The starting design is an 89-residue helical minibinder against a PTS EIIB type-1 domain-containing protein from Gammaproteobacteria. Nothing here is measured in a lab: every structure and outcome is a computed prediction.

Target: MINDKGNLQAKAQKILKALGGIENIVAGKIDNCATRLRIQVKDIEIVNEGLLRRQGALGFIHLQDNQIQVVFFDVHTLAEELRIQAAH

Starting design: SLSPFEAVKRGELPDYVIDQIEDLDDFLEELIEQGNDEDFKLVSKVLKRLINFFIKYSKKFPRLKRPLRQLKRLRRRLRRLRRKWRRAQ

The two are predicted to dock like this:
């Protein structure tokens, strides 16, 4: 059987890279609901939205203070994995 | 932890699934303050997919009909808020 955790880990790595890497994410500022990631970044200009779309992002909402919201249909387990990898 | 969508496929409504539906209300309020027309379109797309998902599983699991009604009320509210937002532009 294909390792579903490995696929999630690889997807999360690509999403972190697309966000500008762990260094571009404000520590502890990855939050979510069922359909959105809410991420505070340091520099919004280096976020690669094309790469995020390749990972299944449906769209983006830009809010004040360099917060980007990335819309997926089902984000729950992805957000957990992103927080684990970002704490590295 | 089990995603809200996998719980719904099993006919389950734990508190965290109910909380995710309520989070959509907060999302709509954020759009009034900071959104644009593209943001309203995006939320409408997500809400449409959620409603279709709950219609599918509510046929098998009647307990899902109440959350489905809540989602349909949110869709009506979204339409009203979008018109209000447009008038304020």
């Amino acid at each position: 059987m294909i390792n579903d955790k490995g696929n999630l880990q690889a997807k999360a790595q690509k999403i972190l890279k697309a966000l500008g890497g762990i260094e571009n994410i404000v520590a502890g500022k990855i939050d979510n609901c069922a359909t959105r990631l809410r991420i505070q970044v340091k520099d919004i200009e280096i976020v690669n939205e094309g790469l995020l779309r390749r990972q299944g992002a449906l769209g983006f909402i830009h809010l004040q203070d360099n917060q980007i919201q990335v819309v997926f249909f089902d984000v729950h387990t992805l957000a957990e994995e992103l927080r684990i990898q970002a704490a590295h | 932890s089990l995603s809200p969508f996998e719980a719904v496929k099993r006919g389950e409504l734990p508190d965290y699934v109910i909380d995710q539906i309520e989070d959509l209300d907060d999302f709509l309020e954020e759009l009034i303050e900071q959104g644009n027309d593209e943001d309203f379109k995006l939320v409408s797309k997500v809400l449409k997919r959620l409603i279709n998902f709950f219609i599918k599983y509510s046929k098998k699991f009647p307990r899902l009909k109440r959350p489905l009604r809540q989602l349909k009320r949110l869709r009506r509210r979204l339409r009203r808020l979008r018109r209000k937002w447009r008038r304020a532009q």

On binder helix 1, Phe5 lies against the target's loop residues Ala34, Phe73 and Asp74. Helix 2 pairs Asp23 with target Arg36 and Arg38, while helix 3 rests Leu42 on a nonpolar stretch of the target's strands. Each round makes swaps in the best binder so far, called the template.

## Round 1

Q: Were the binder to carry methionine in place of Asp23 and serine in place of Gln34, how would it fare?

A: Likely far worse than the template. Asp23 forms salt bridges with target Arg36 and Arg38, and Gln34 touches target Leu63. The variant cannot be placed reliably, so its contacts are unknown, but losing the negative charge beside those arginines may hurt.

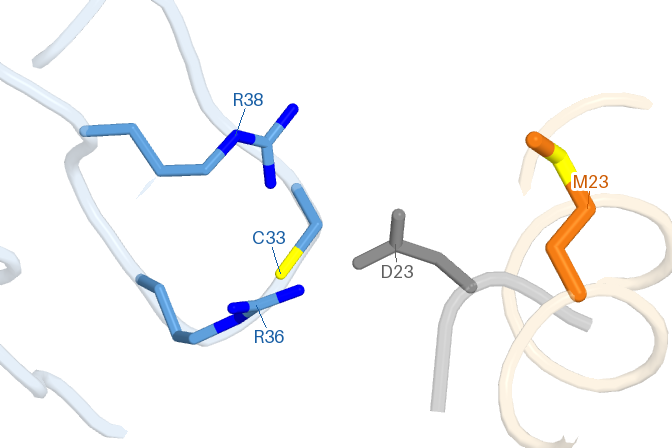
Methionine in place of Asp23 near target Cys33, Arg36 and Arg38, with the old side chain gray, the new one orange and target residues blue. In every panel, a dashed line is a polar contact in that particular model; the text goes by what most predictions agree on, which may be fewer bonds.

## Round 2

Q: Would a variant with glutamine in place of Lys45 and histidine in place of Val46 outcompete the template?

A: No, it is predicted to lose heavily. Lys45 has no lasting contact, while Val46 sits against target Thr35. No clear binding position emerges. A bulkier, more polar histidine may fit poorly, though the swaps are not tested separately.

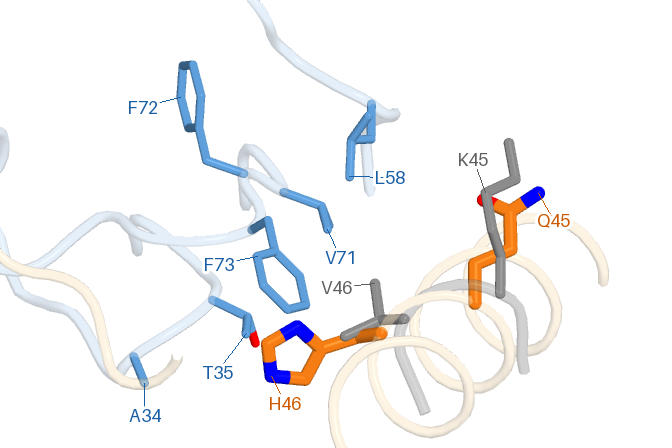
Glutamine in place of Lys45 and histidine in place of Val46, near target Thr35, Leu58, Val71 and Phe73.

## Round 3

Q: What do lysine in place of Phe5, tyrosine in place of Phe27 and serine in place of Val46 do to the strength of the complex?

A: They weaken it greatly in the prediction, leaving its arrangement uncertain. In the template, Phe5 meets target Phe73, Phe27 meets target Arg36 and Ile61, and Val46 meets target Thr35. Each swap makes a nonpolar contact more polar, which may undermine packing.

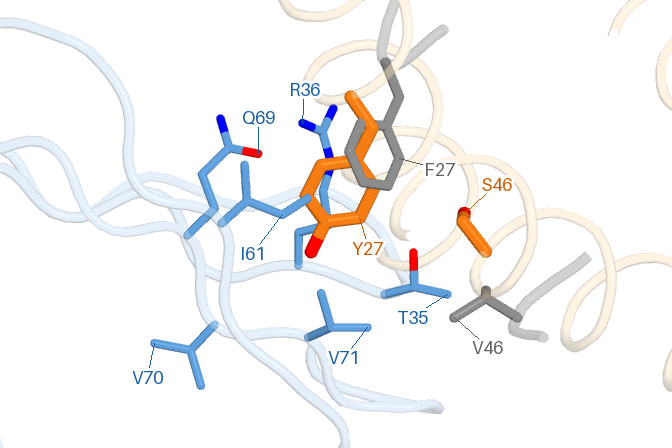
Tyrosine in place of Phe27 and serine in place of Val46, near target Thr35, Arg36 and Ile61.

## Round 4

Q: Were the binder to carry tyrosine in place of both Gln20 and Asp23, how would it fare?

A: Likely much worse, with no dependable placement. Gln20 hydrogen-bonds to the backbone of target Ala34, and Asp23 pairs with the target's arginines. The large rings may crowd this loop, and neither replaces the lost charge.

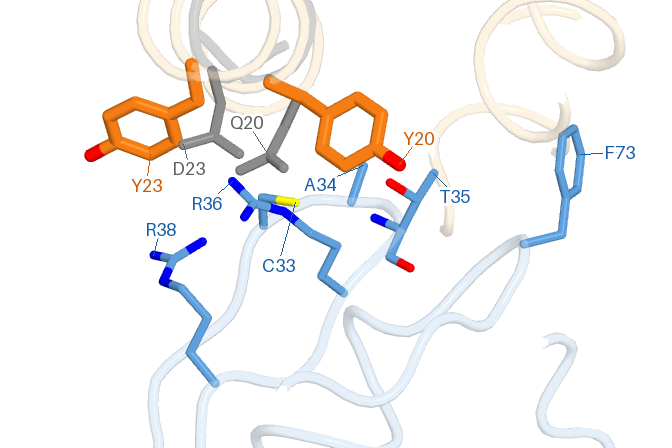
Tyrosine in place of Gln20 and Asp23, near target Cys33, Ala34, Arg36 and Arg38.

## Round 5

Q: Would a variant with phenylalanine in place of Leu42 and isoleucine in place of Leu50 outcompete the template?

A: No, it is expected to lose by a wide margin. Leu42 covers target Leu58, Gly59, Ile61 and Val71, and Leu50 touches target Phe73. The new contacts are unresolved, but both swaps stay nonpolar, suggesting a problem of shape.

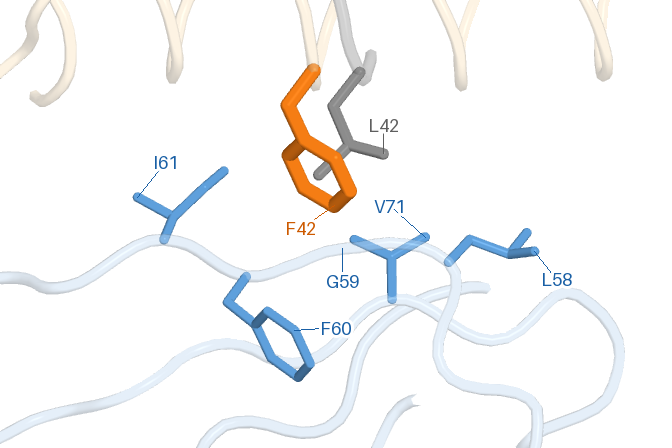
Phenylalanine in place of Leu42, near target Leu58, Gly59, Ile61 and Val71.

## Round 6

Q: What do asparagine in place of Ser1 and phenylalanine in place of Leu50 do to the strength of the complex?

A: They sharply lower its predicted strength, and the binder's position becomes unclear. Ser1 hydrogen-bonds to target His76 and Glu80, while Leu50 meets target Phe73. Disturbed hydrogen bonds or an oversized ring could each be responsible.

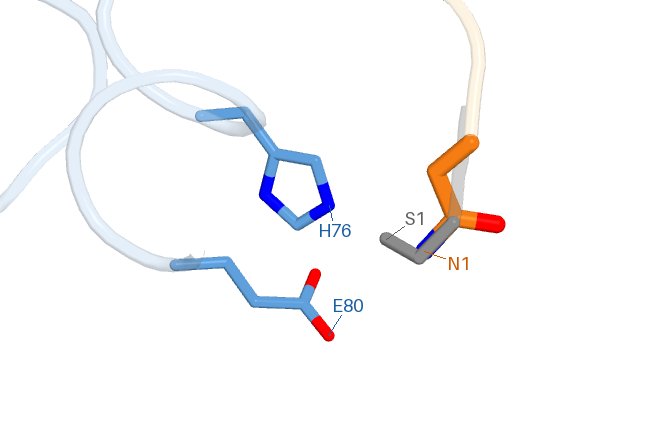
Asparagine in place of Ser1, near target His76 and Glu80.

## Round 7

Q: Were the binder to carry tyrosine in place of Phe27 and isoleucine in place of Leu42, how would it fare?

A: Likely worse than the template. Both original residues lean on target Ile61. An added hydroxyl or a shifted branch may spoil that fit, though there is no trustworthy structure to check.

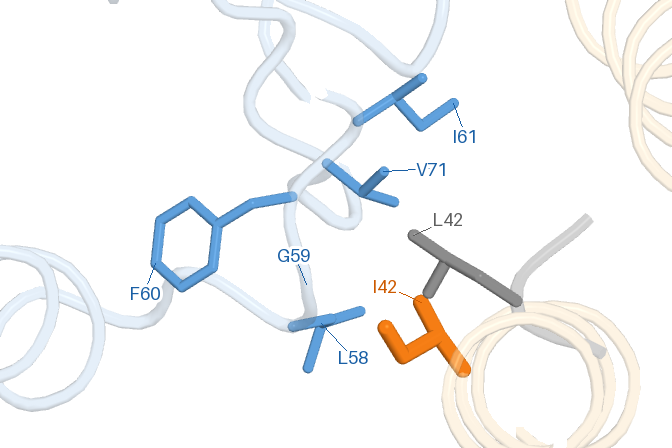
Isoleucine in place of Leu42, near target Leu58, Ile61 and Val71.

## Round 8

Q: Would a variant with glutamate in place of Phe27 and phenylalanine in place of Leu42 outcompete the template?

A: No, it is predicted to fall far behind, with no settled position. The same packing around target Ile61 is at stake. Glutamate could in principle pair with target Arg36, but it sacrifices a nonpolar ring, and phenylalanine may be too bulky at 42.

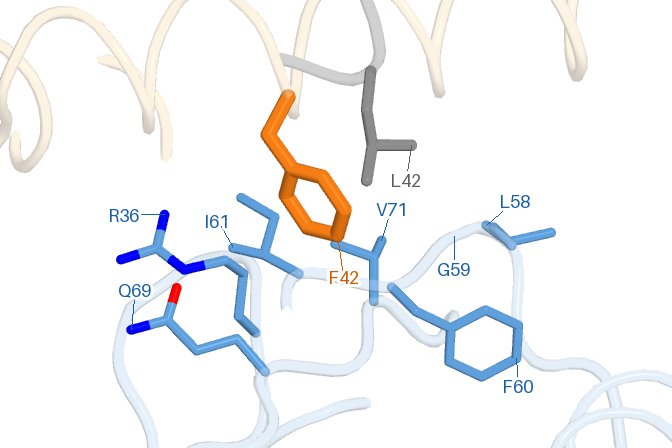
Phenylalanine in place of Leu42, with target Arg36, Leu58, Ile61 and Val71.

## Round 9

Q: What do valine in place of Leu42 and asparagine in place of Val46 do to the strength of the complex?

A: They are predicted to weaken it. Valine may not reach the target strands that Leu42 covers, and asparagine may suit target Thr35 less well than Val46 does. The variant's own contacts remain uncertain.

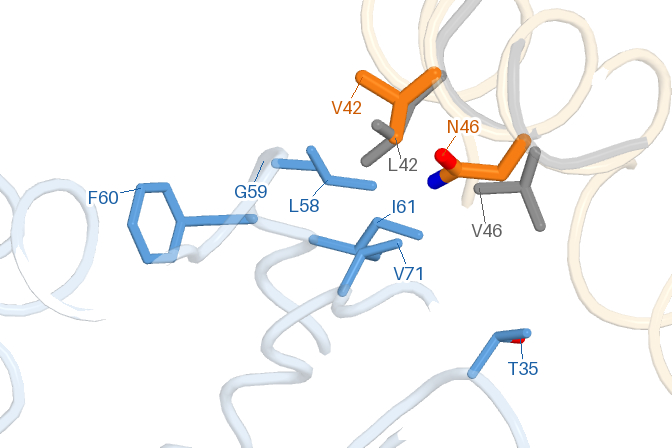
Valine in place of Leu42 and asparagine in place of Val46, near target Thr35, Leu58, Ile61 and Val71.

## Round 10

Q: Were the binder to carry tryptophan in place of Phe5 and valine in place of Arg49, how would it fare?

A: Likely far worse, without a reliable arrangement. Phe5 and Arg49 both lie against target Phe73. Enlarging one and shortening the other may disrupt the fit around that ring.

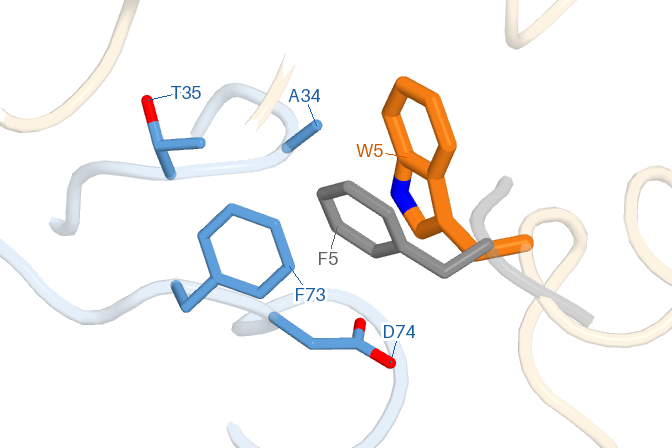
Tryptophan in place of Phe5, near target Ala34, Phe73 and Asp74.

## Round 11

Q: Would a variant with glutamate in place of Gln34 and glycine in place of Asp39 outcompete the template?

A: Plausibly not; they look evenly matched in the prediction. Glu34 only grazes target Leu63, where Gln34 packs, and Gly39 gives up Asp39's contact with target Ile61. Binder Lys45 may compensate by settling against target Leu58 and hydrogen-bonding to its backbone. The starting design remains the template.

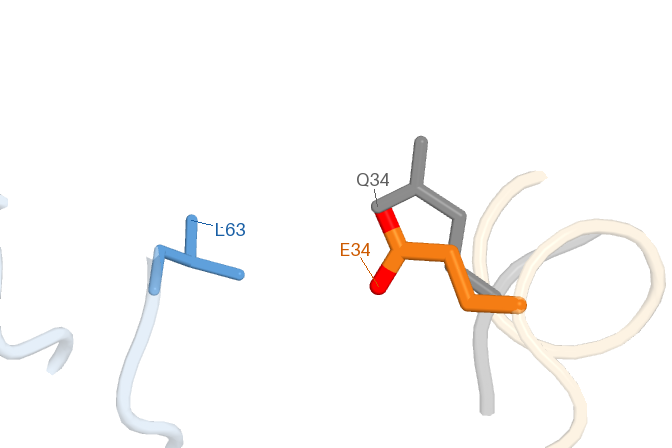
Glutamate in place of Gln34, near target Leu63.

## Round 12

Q: What do glutamine in place of Ala7 and aspartate in place of Leu24 do to the strength of the complex?

A: They are predicted to strengthen it greatly, and both enter the template. Leu24 merely brushes target Thr35. Asp24 nestles against target Cys33, Ala34 and Thr35, hydrogen-bonds to the backbone of the latter two and to the threonine side chain, and forms a salt bridge with target Arg36.

A short carboxylate suits a loop offering hydrogen-bond donors beside a positive charge. Position 7 has no stable contact before or after, so Asp24 is the likelier cause, although it is not tested alone. Meanwhile, binder Gln20 gains hydrogen bonds with target Ala34 and His76, and Phe27 leaves target Arg36 and Ile61.

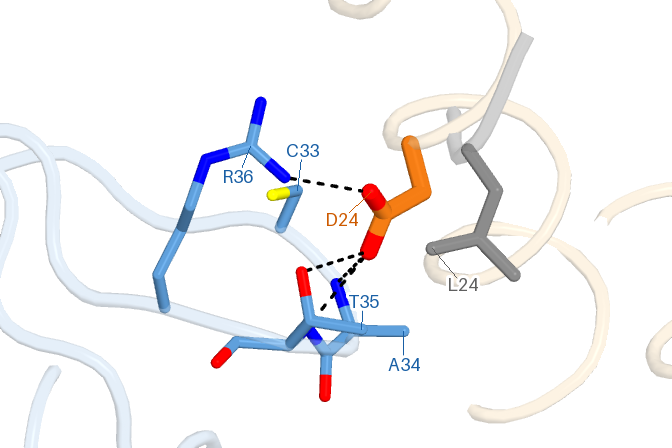
Aspartate in place of Leu24, near target Cys33, Ala34, Thr35 and Arg36.

## Round 13

Q: Were the binder to carry tyrosine in place of Phe5 and glutamate in place of Val43, how would it fare?

A: Likely far worse than the new template, with its placement in doubt. Phe5 meets target Phe73 and Asp74, and Val43 rests on target Arg36. Glutamate might compete with binder Asp24 for that arginine, or tyrosine's hydroxyl might fit poorly.

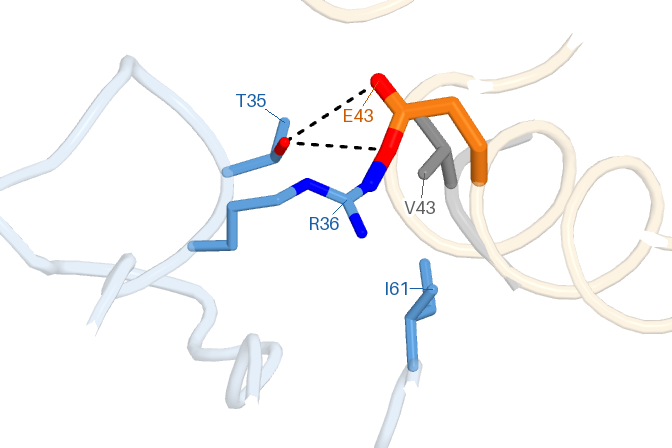
Glutamate in place of Val43, near target Thr35, Arg36 and Ile61.

## Round 14

Q: Would a variant with leucine in place of Phe27 and glutamine in place of Val46 outcompete the template?

A: Yes, by a large predicted margin, and both swaps are kept. Leu27 preserves Phe27's contacts with target Cys33 and Arg38. Val46 touches target Thr35, Leu58, Val71 and Phe73; Gln46 retains Thr35 and Val71 and adds a hydrogen bond to the backbone of target Phe72. Target Leu58 now meets binder Arg49 instead of Leu42.

Glutamine may offer a reach and geometry that histidine, serine and asparagine lack. However, those swaps come on an earlier template with different partners, and Leu27 may share the credit here.

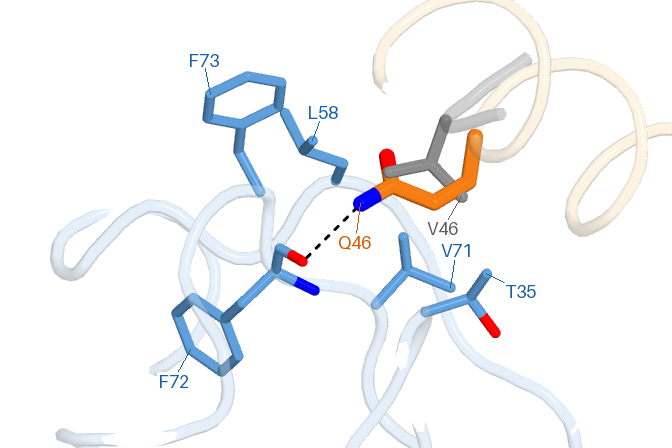
Glutamine in place of Val46, near target Thr35, Val71, Phe72 and Phe73.

## Round 15

Q: What do aspartate in place of Gln20, valine in place of Leu50 and arginine in place of Lys72 do to the strength of the complex?

A: They strengthen it in the prediction, and all three join the template. Asp20 keeps Gln20's hydrogen bonds to target Ala34 and His76 and adds contact with target Cys33. Val50 packs against target Phe73, which Leu50 only skims by this stage, while binder position 72 stays out of steady contact.

Binder Phe5 also gains a backbone hydrogen bond to target Asp74, although Glu6 brings a like charge near it. The shorter side chains at 20 and 50 may allow a closer fit, but no swap is isolated.

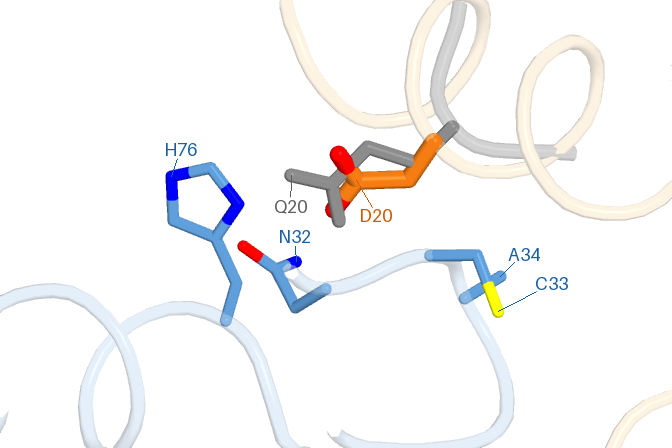
Aspartate in place of Gln20, near target Cys33, Ala34 and His76.

## Round 16

Q: Were the binder to carry aspartate in place of Ser3 and phenylalanine in place of Asp20, how would it fare?

A: Likely much worse, with no convincing placement. Ser3 hydrogen-bonds to target Asp74, which another aspartate could repel. Phenylalanine cannot reproduce Asp20's hydrogen bond to target His76 and may crowd target Ala34.

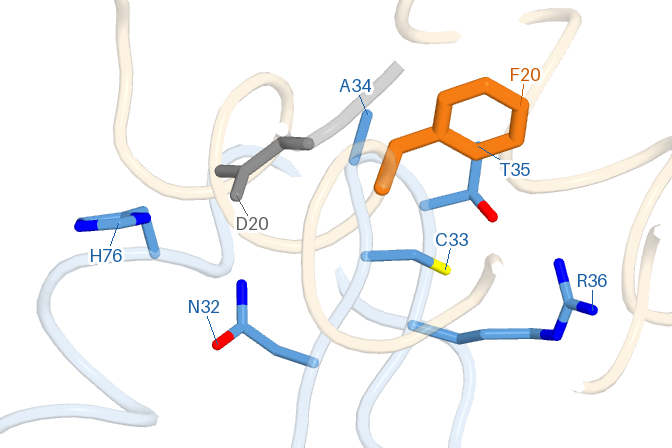
Phenylalanine in place of Asp20, near target Cys33, Ala34 and His76.

## Round 17

Q: Would a variant with serine in place of Asp20 and leucine in place of Asp39 outcompete the template?

A: No, it is expected to lose badly, and its contacts cannot be assigned. Serine may be too short to span target Cys33 and His76 as Asp20 does. Asp39 rests on target Ile61, a contact that gives no obvious reason for leucine to hurt.

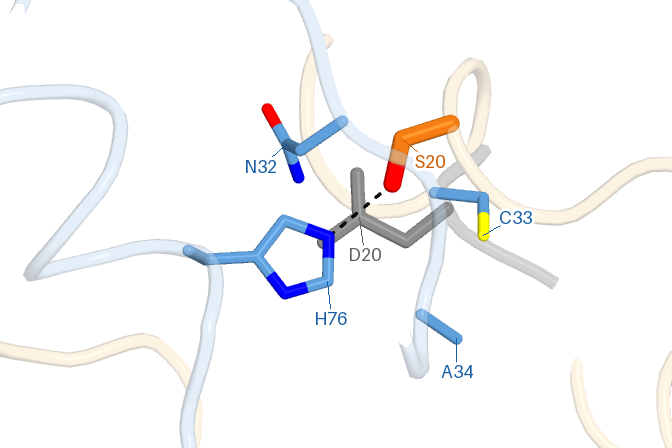
Serine in place of Asp20, near target Cys33, Ala34 and His76.

## What the target wants

The best design combines the swaps of rounds 12, 14 and 15 and is predicted to bind far better than the start.

Final design: SLSPFEQVKRGELPDYVIDDIEDDDDLLEELIEQGNDEDFKLVSKQLKRVINFFIKYSKKFPRLKRPLRQLRRLRRRLRRLRRKWRRAQ

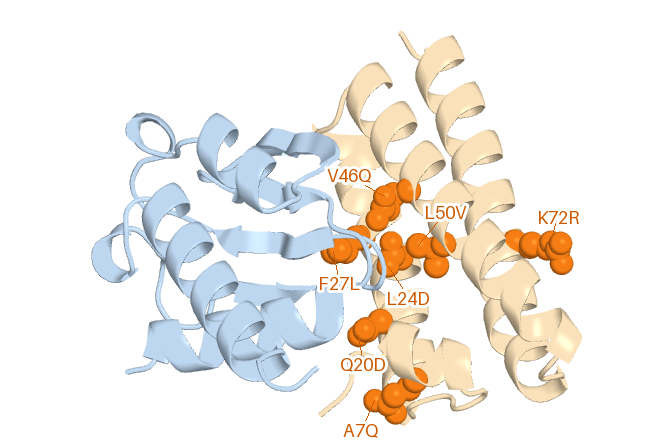
The final complex, with the target pale blue, the binder pale orange and side chains that differ from the start as orange spheres.

The predictions favor short acidic side chains at binder positions 20 and 24, facing the target's Cys33 to Thr35 loop and reaching its His76 and Arg36, respectively. They also favor glutamine at 46, bonded to the backbone of target Phe72, together with leucine at 27. Around these, the best design has nonpolar packing from Phe5 and Val50 on target Phe73, Leu42 on the target's strands and Val43 on target Arg36, plus a hydrogen bond from Ser3 to target Asp74.

The predictions disfavor variants with aromatic rings at binder position 20, added acids at 3 or 43, or replacements for Phe5, Asp23 or Leu42, even conservative ones at 5 and 42. Positions 34 and 39 tolerate one pair of swaps on the starting design. Because every round changes several residues together, each preference for a single position remains an inference.